User: The target is an Rpn family recombination-promoting nuclease/putative transposase from Bacillota, possibly a single domain of it.

Target sequence: MKIQNPHDKFFKETFGNVEVTKDFLNNYLPQNIMNVIDMNTLEPQKDSFINEELQEGFSDMLFKVNINKKEGYIYFVFEHKSYTSIDIAFQLLKYMIEIWESKIKKEKTDKLPMIIPLVIYHGKGS

Starting nanobody, numbered sequentially along the chain: QVQLQESGGGLVQAGGSLRLSCAASGSVSSIFATDWDRQAPGKQRELVATIFSNGVTRYADSVKGRFTISRDNAKNTVYLQMNSLKPEDTAVYYCNAYVFDKGLNLYEYWGQGTQVTVSS

Advisor: All structures and binding outcomes here are computed predictions, not experimental measurements.

User: The binder's Asn105, in CDR3, only grazes the target's Tyr121. Could Asn105 to Arg boost affinity?

Advisor: No, predicted binding stays about level, so the starting design remains the current lead. The longer arginine rests against Tyr121, but that contact apparently adds little.

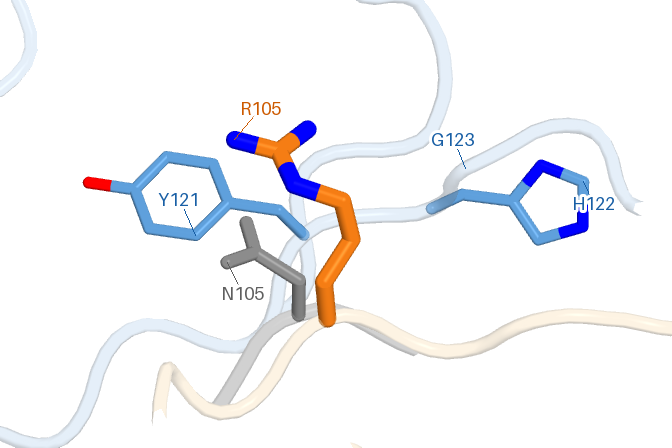
Asn105 to Arg near the target's Tyr121, His122 and Gly123, with the old side chain gray, the new one orange and target residues blue. Each close-up shows one of several predicted models, with close polar atoms joined by dashes; a bond that most other predictions lack is treated as absent in the text.

User: Phe32, in CDR1, lies against the target's Thr14, Phe15, Val20 and Phe24. Does Phe32 to His make the nanobody a weaker binder?

Advisor: Yes, it is predicted to be weaker, and the edit is dropped. Histidine keeps only the contact with Thr14, and the binder's Arg58 loses its hydrogen bond to that residue. A smaller, more polar ring probably covers this hydrophobic helical patch poorly.

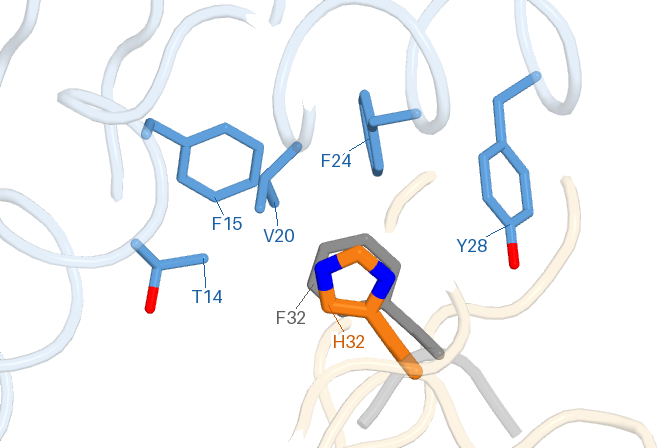
Phe32 to His beside the target's Thr14, Phe15, Val20 and Phe24.

User: Asn54 in CDR2 touches the target's Asp23, and Tyr107 in CDR3 lies on its Gly123 and Lys124. How does a variant with Asn54 to Arg and Tyr107 to Thr rank against the current lead?

Advisor: Far below it in predicted binding, so neither edit is kept. The complex cannot be modelled with confidence, which leaves no reliable contacts to explain the drop or to assign it to either edit.

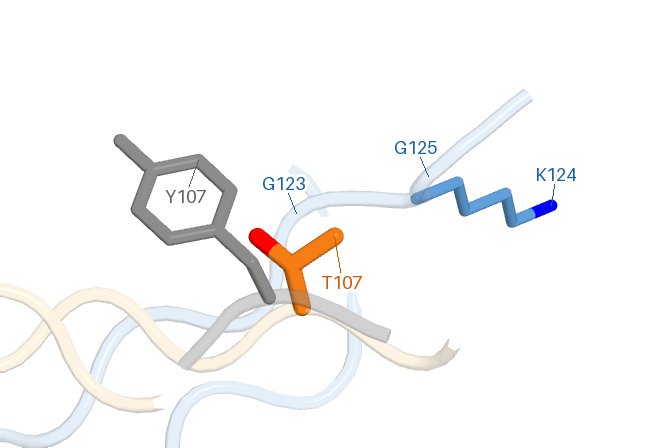
Tyr107 to Thr, one of the paired edits, near the target's Gly123, Lys124 and Gly125.

User: The binder's Arg58 leans on the target's Glu13 and hydrogen bonds to its backbone and to Thr14. What does Arg58 to Asn do to binding?

Advisor: It leaves predicted binding about unchanged and is not kept. Asparagine hardly reaches Glu13. Elsewhere, the binder's Ala33 and Leu106 meet the target's Phe10, and its Glu108 hydrogen bonds to the target's His7. Either these gains compensate or the arginine contributes little.

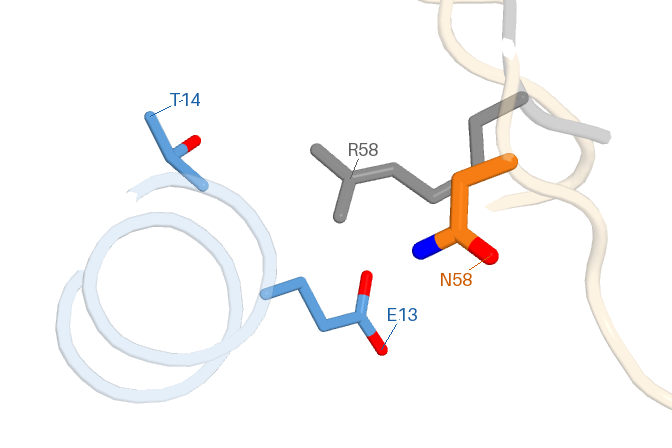
Arg58 to Asn beside the target's Glu13 and Thr14.

User: Phe52, in CDR2, sits against the target's Thr14 and Val20. Could Phe52 to Tyr boost affinity?

Advisor: Yes, it likely does, and this variant becomes the current lead. Tyrosine keeps the ring's contacts and adds a hydrogen bond to Thr14, while the binder's Arg58 loses its own. The extra contacts with the target's Phe10 and His7 appear again, but they brought no net gain with Arg58 to Asn. The likelier reason is that a hydroxyl on a ring suits a spot that is partly polar and partly hydrophobic.

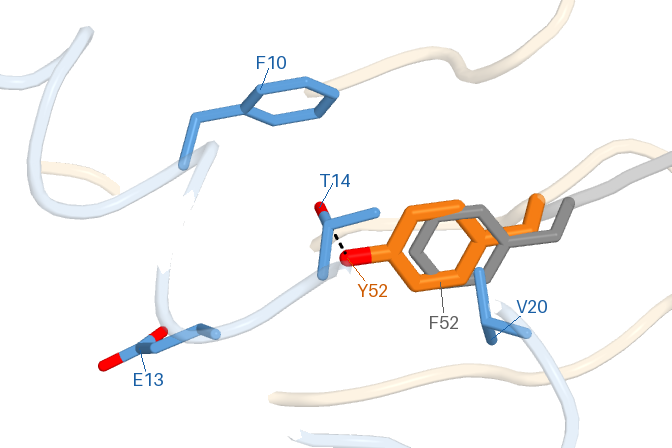
Phe52 to Tyr among the target's Phe10, Glu13, Thr14 and Val20.

User: The binder's Val56 also touches the target's Val20. Does Val56 to Gln weaken the current lead?

Advisor: No, predicted binding is about the same, and valine stays. Glutamine still touches Val20 and hydrogen bonds to the target's Asn17, while the binder's Leu106 loses contact with Phe10. A new hydrogen bond may gain little when its partners must give up bonds to water.

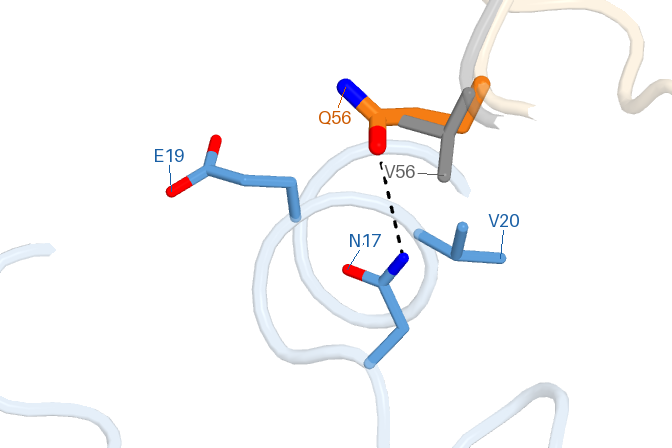
Val56 to Gln near the target's Asn17, Glu19 and Val20.

User: In the current lead, Phe32 contacts the target's Phe10, Thr14, Val20 and Phe24. Where does Phe32 to Gln rank?

Advisor: Far below the current lead in predicted binding, so phenylalanine stays. Glutamine gives up all those contacts and instead touches and hydrogen bonds to the target's Tyr28. The binder's Phe100 gains contacts with Phe15 and Tyr28, without rescuing the variant. As with histidine, a polar side chain seems a poor substitute on this hydrophobic patch.

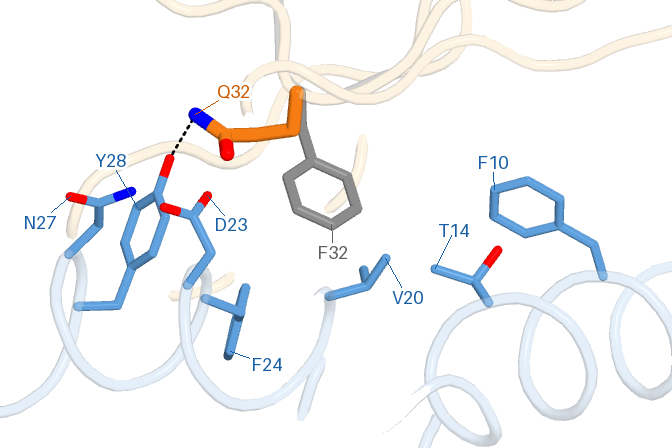
Phe32 to Gln among the target's Phe10, Thr14, Val20, Phe24 and Tyr28.

User: Ser53, in CDR2, now only brushes the target's Asp23. Explain what Ser53 to Arg does to binding.

Advisor: It enhances predicted binding, and the current lead now carries Tyr52 and Arg53. Arginine lies against Asp23 and forms a salt bridge with it. Its reach and positive charge probably make good use of an acidic helix residue that serine scarcely engaged.

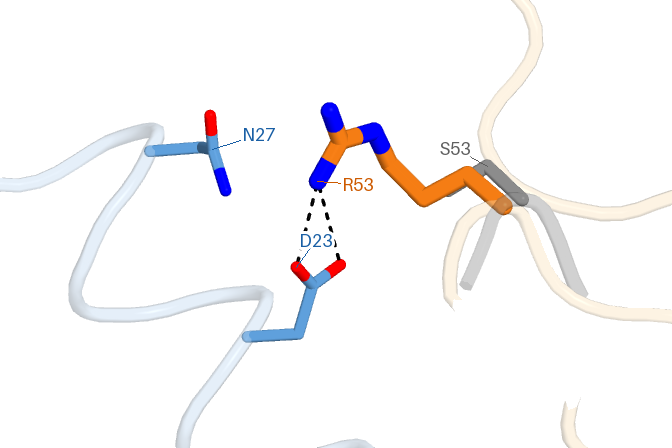
Ser53 to Arg beside the target's Asp23 and Asn27.

User: The binder's Arg58 now forms a salt bridge with the target's Glu13. Glu108, in CDR3, hydrogen bonds to the target's His7 and His122 and pairs backbones with Gly125. Could Arg58 to Ile with Glu108 to Asp boost affinity?

Advisor: No, binding likely stays level, and neither edit is kept. Isoleucine scarcely meets Glu13, and the shorter aspartate retains only the bond to His122. The binder's Phe32, Phe100 and Leu104 gain hydrophobic contacts, so either the lost polar links matter little or these gains offset them.

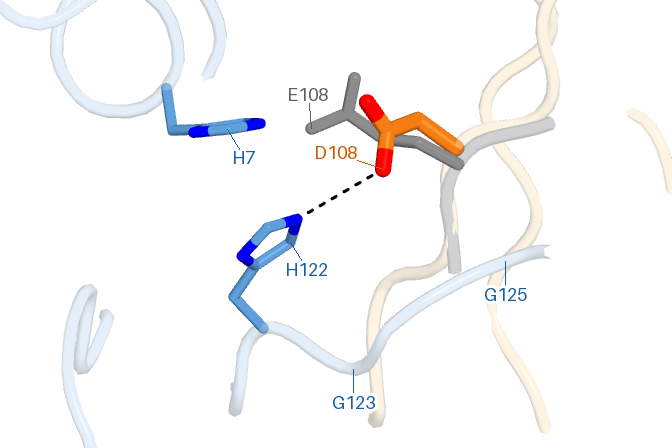
Glu108 to Asp, one of the paired edits, near the target's His7, His122 and Gly125.

User: The binder's Tyr52 touches the target's Thr14 and Val20 and hydrogen bonds to Thr14. Does Tyr52 to Leu make a weaker binder?

Advisor: Yes, far weaker in the prediction, and it is dropped. Leucine still touches both residues but cannot make the hydrogen bond, and the binder's Asn54 loses a bond to the backbone of the target's Glu19. Hydrophobic contact alone appears insufficient, and the flat ring may matter as well as the hydroxyl.

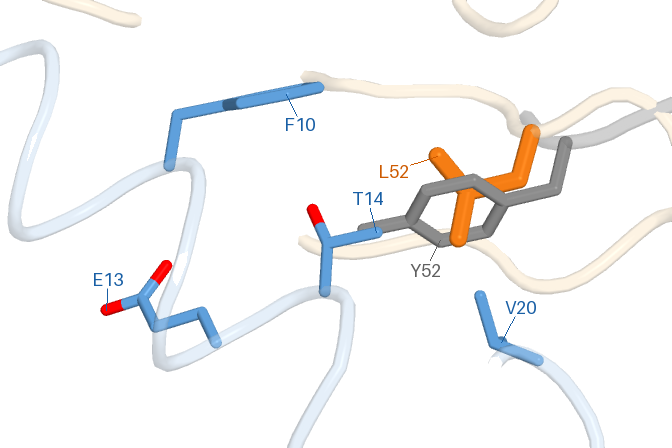
Tyr52 to Leu among the target's Phe10, Glu13, Thr14 and Val20.

User: The binder's Tyr107 rests on the target's loop at Gly123 and Lys124. How does Tyr107 to Gln rank against the current lead?

Advisor: About level in predicted binding, so tyrosine stays. Glutamine hydrogen bonds to the backbone of Lys124 and Gly125, plausibly making up for the ring's contacts. An aromatic side chain therefore seems optional here, though this does not settle what happened in the paired variant containing Thr107.

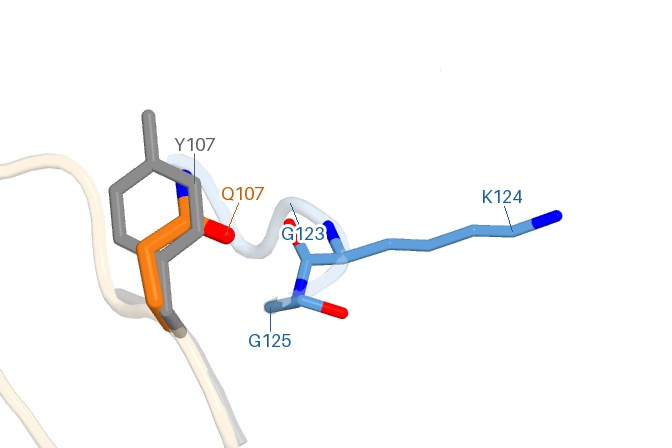
Tyr107 to Gln along the target's Gly123, Lys124 and Gly125.

User: Back at the binder's Tyr52, with its ring on the target's Thr14 and Val20 and its hydrogen bond to Thr14, what does Tyr52 to Arg do?

Advisor: It greatly impairs predicted binding and is not kept. Arginine touches Thr14, Val20 and also Phe10, and still hydrogen bonds to Thr14, so the contacts do not readily explain the loss. A flexible, charged chain may be costly against hydrophobic residues, and the binder's Arg58 also loses contact with the target's Glu13. Together with leucine, this suggests that the aromatic ring itself matters.

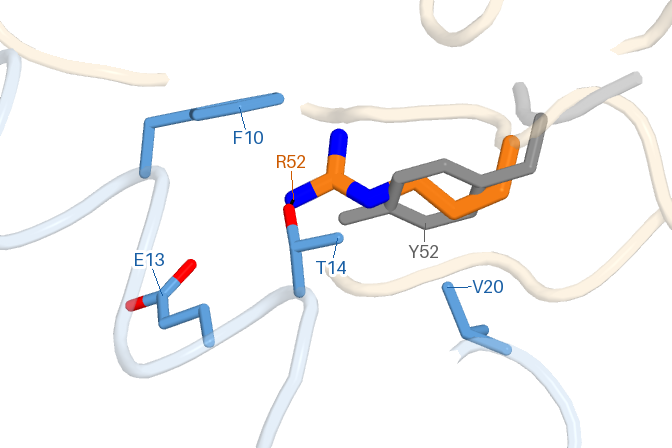
Tyr52 to Arg among the target's Phe10, Glu13, Thr14 and Val20.

User: With the binder's Arg58 forming a salt bridge to the target's Glu13 in the current lead, could Arg58 to Asn boost affinity in this setting?

Advisor: No, predicted binding again stays level, and arginine remains. Asparagine hydrogen bonds to Glu13 instead, which suggests the charge pair is dispensable at this position.

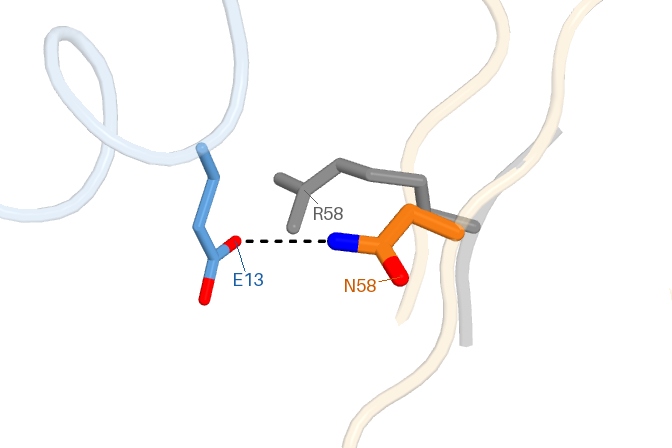
Arg58 to Asn beside the target's Glu13.

User: Tyr98, in CDR3, lies against the target's Phe10. Does Tyr98 to Lys weaken binding?

Advisor: No, binding is expected to be about unchanged, and the edit is not kept. Lysine also touches Phe10, perhaps with the hydrocarbon part of its chain standing in for the ring. The binder's Leu104 picks up a contact with the target's Val119.

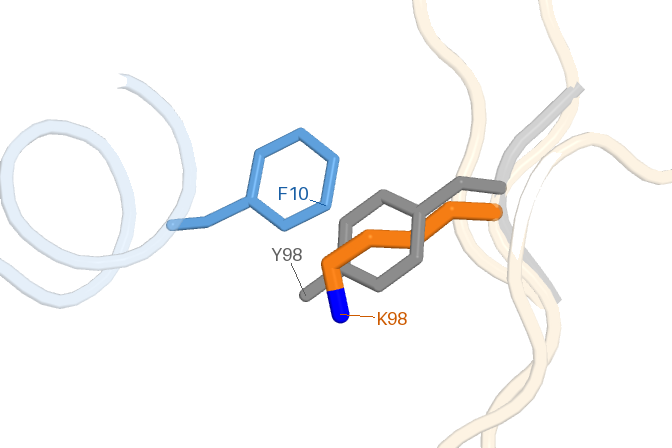
Tyr98 to Lys beside the target's Phe10.

User: Ala33 in CDR1 and Tyr98 in CDR3 both touch the target's Phe10. Where does a variant with Ala33 to Arg and Tyr98 to Trp rank?

Advisor: Above the current lead in predicted binding, so both edits join Tyr52 and Arg53. Both new residues still touch Phe10, while arginine adds a salt bridge to the target's Glu13 and tryptophan extends to its His7. The binder's Phe100 also reaches Phe10 and its Tyr52 bonds to the Thr14 backbone, though Leu106 and Glu108 let go of the target's His122. Charge pairing and broader coverage of this helix could each help, but neither edit is tested alone.

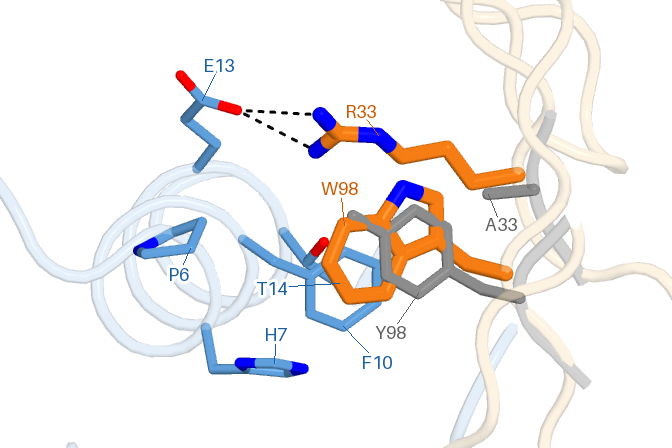
Ala33 to Arg and Tyr98 to Trp near the target's His7, Phe10 and Glu13.

User: The binder's Arg58 now rests against the target's Glu13 without a salt bridge. Explain the effect of Arg58 to Lys.

Advisor: It leaves predicted binding about the same, so arginine stays. Lysine makes only slight contact with Glu13, and the binder's Tyr52 loses its bond to the Thr14 backbone. As with asparagine and isoleucine, position 58 looks tolerant.

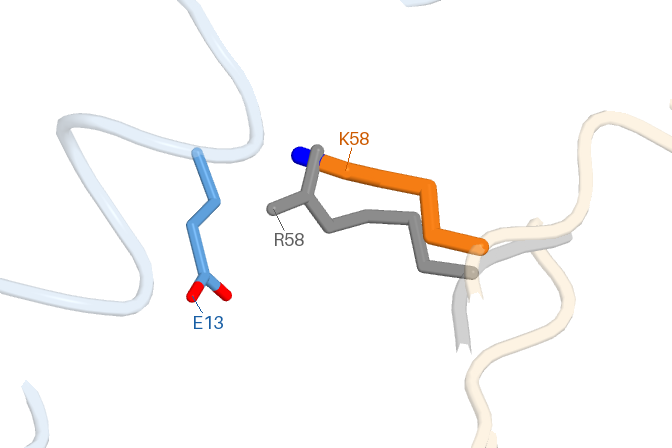
Arg58 to Lys beside the target's Glu13.

User: Lys102, in CDR3, has no consistent contact with the target. Could Lys102 to Arg boost affinity?

Advisor: No, binding likely stays level, and lysine remains. Arginine touches the target's Tyr28 and hydrogen bonds to the backbone of Asn27. Pinning down a flexible side chain may cost about as much as those contacts provide.

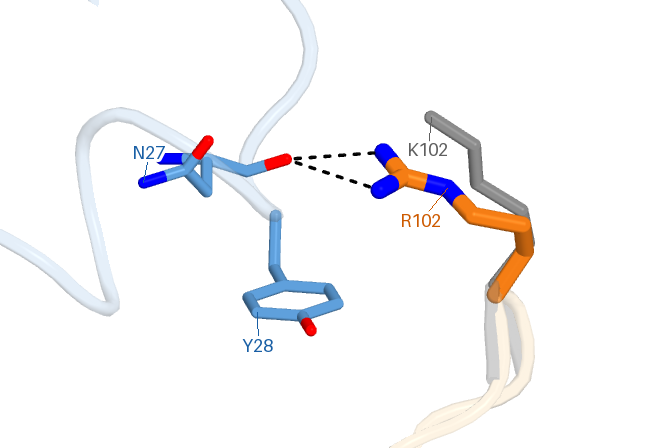
Lys102 to Arg near the target's Asn27 and Tyr28.

User: The binder's Val28, in CDR1, makes no lasting contact with the target. Does Val28 to Thr make a weaker binder?

Advisor: No, predicted binding is about unchanged, and valine stays. Threonine is similar in size and also sits clear of the target, which probably explains the result. The binder's Glu108 loses its hydrogen bond to the target's His7 at no evident cost.

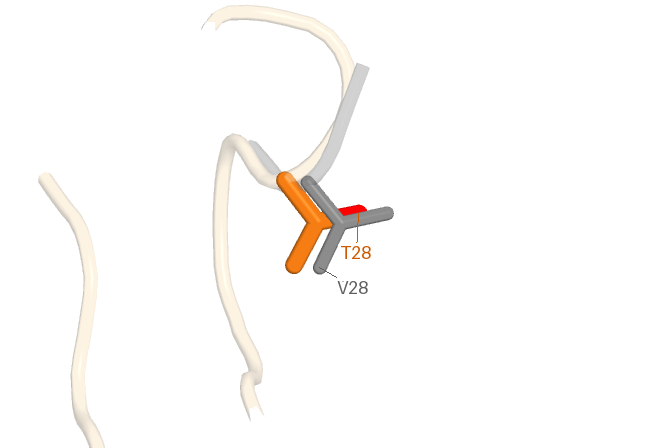
Val28 to Thr, with no target residue close enough to be drawn.

User: Which design is best overall?

Advisor: The one combining Ala33 to Arg, Phe52 to Tyr, Ser53 to Arg and Tyr98 to Trp. Its predicted binding is far better than the starting design's, and its interface is modelled with confidence.

Final sequence: QVQLQESGGGLVQAGGSLRLSCAASGSVSSIFRTDWDRQAPGKQRELVATIYRNGVTRYADSVKGRFTISRDNAKNTVYLQMNSLKPEDTAVYYCNAWVFDKGLNLYEYWGQGTQVTVSS

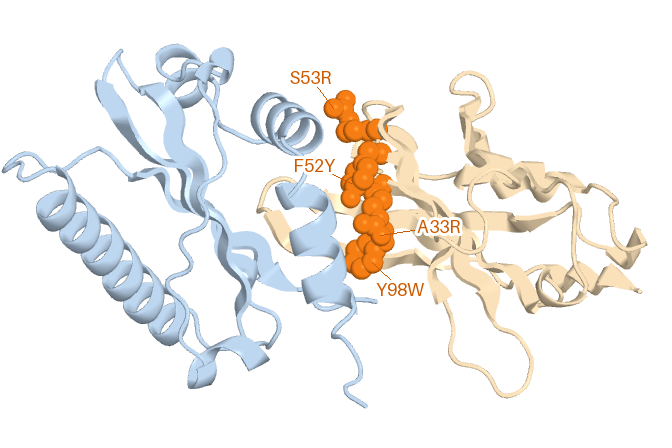
The final complex, with the target pale blue, the binder pale orange and the side chains that differ from the start as orange spheres.

User: What does this target want from a binder?

Advisor: The predictions favor aromatic rings on its hydrophobic helical surface, with positive charges placed beside its acidic residues. On the binder, that means phenylalanine at 32 against the target's Val20 and Phe24, tyrosine at 52 to cover Val20 and hydrogen bond to Thr14, and arginine at 53 to pair with Asp23. Arg33 and Trp98 are favored as a pair, around the target's His7, Phe10 and Glu13.

In the modelled CDR3, Phe100, Leu104 and Leu106 cover hydrophobic target residues including Phe24, Tyr28, Phe78 and Ile120, and the leucines pair backbones with the target at Tyr121 and Gly123. They appear to anchor the interface, though no variant tests them.

The predictions argue against polar replacements at binder position 32, losing the ring at 52, and combining Arg54 with Thr107. The other substitutions at 28, 56, 58, 102, 105, 107 and 108 make little predicted difference, even where they add a hydrogen bond.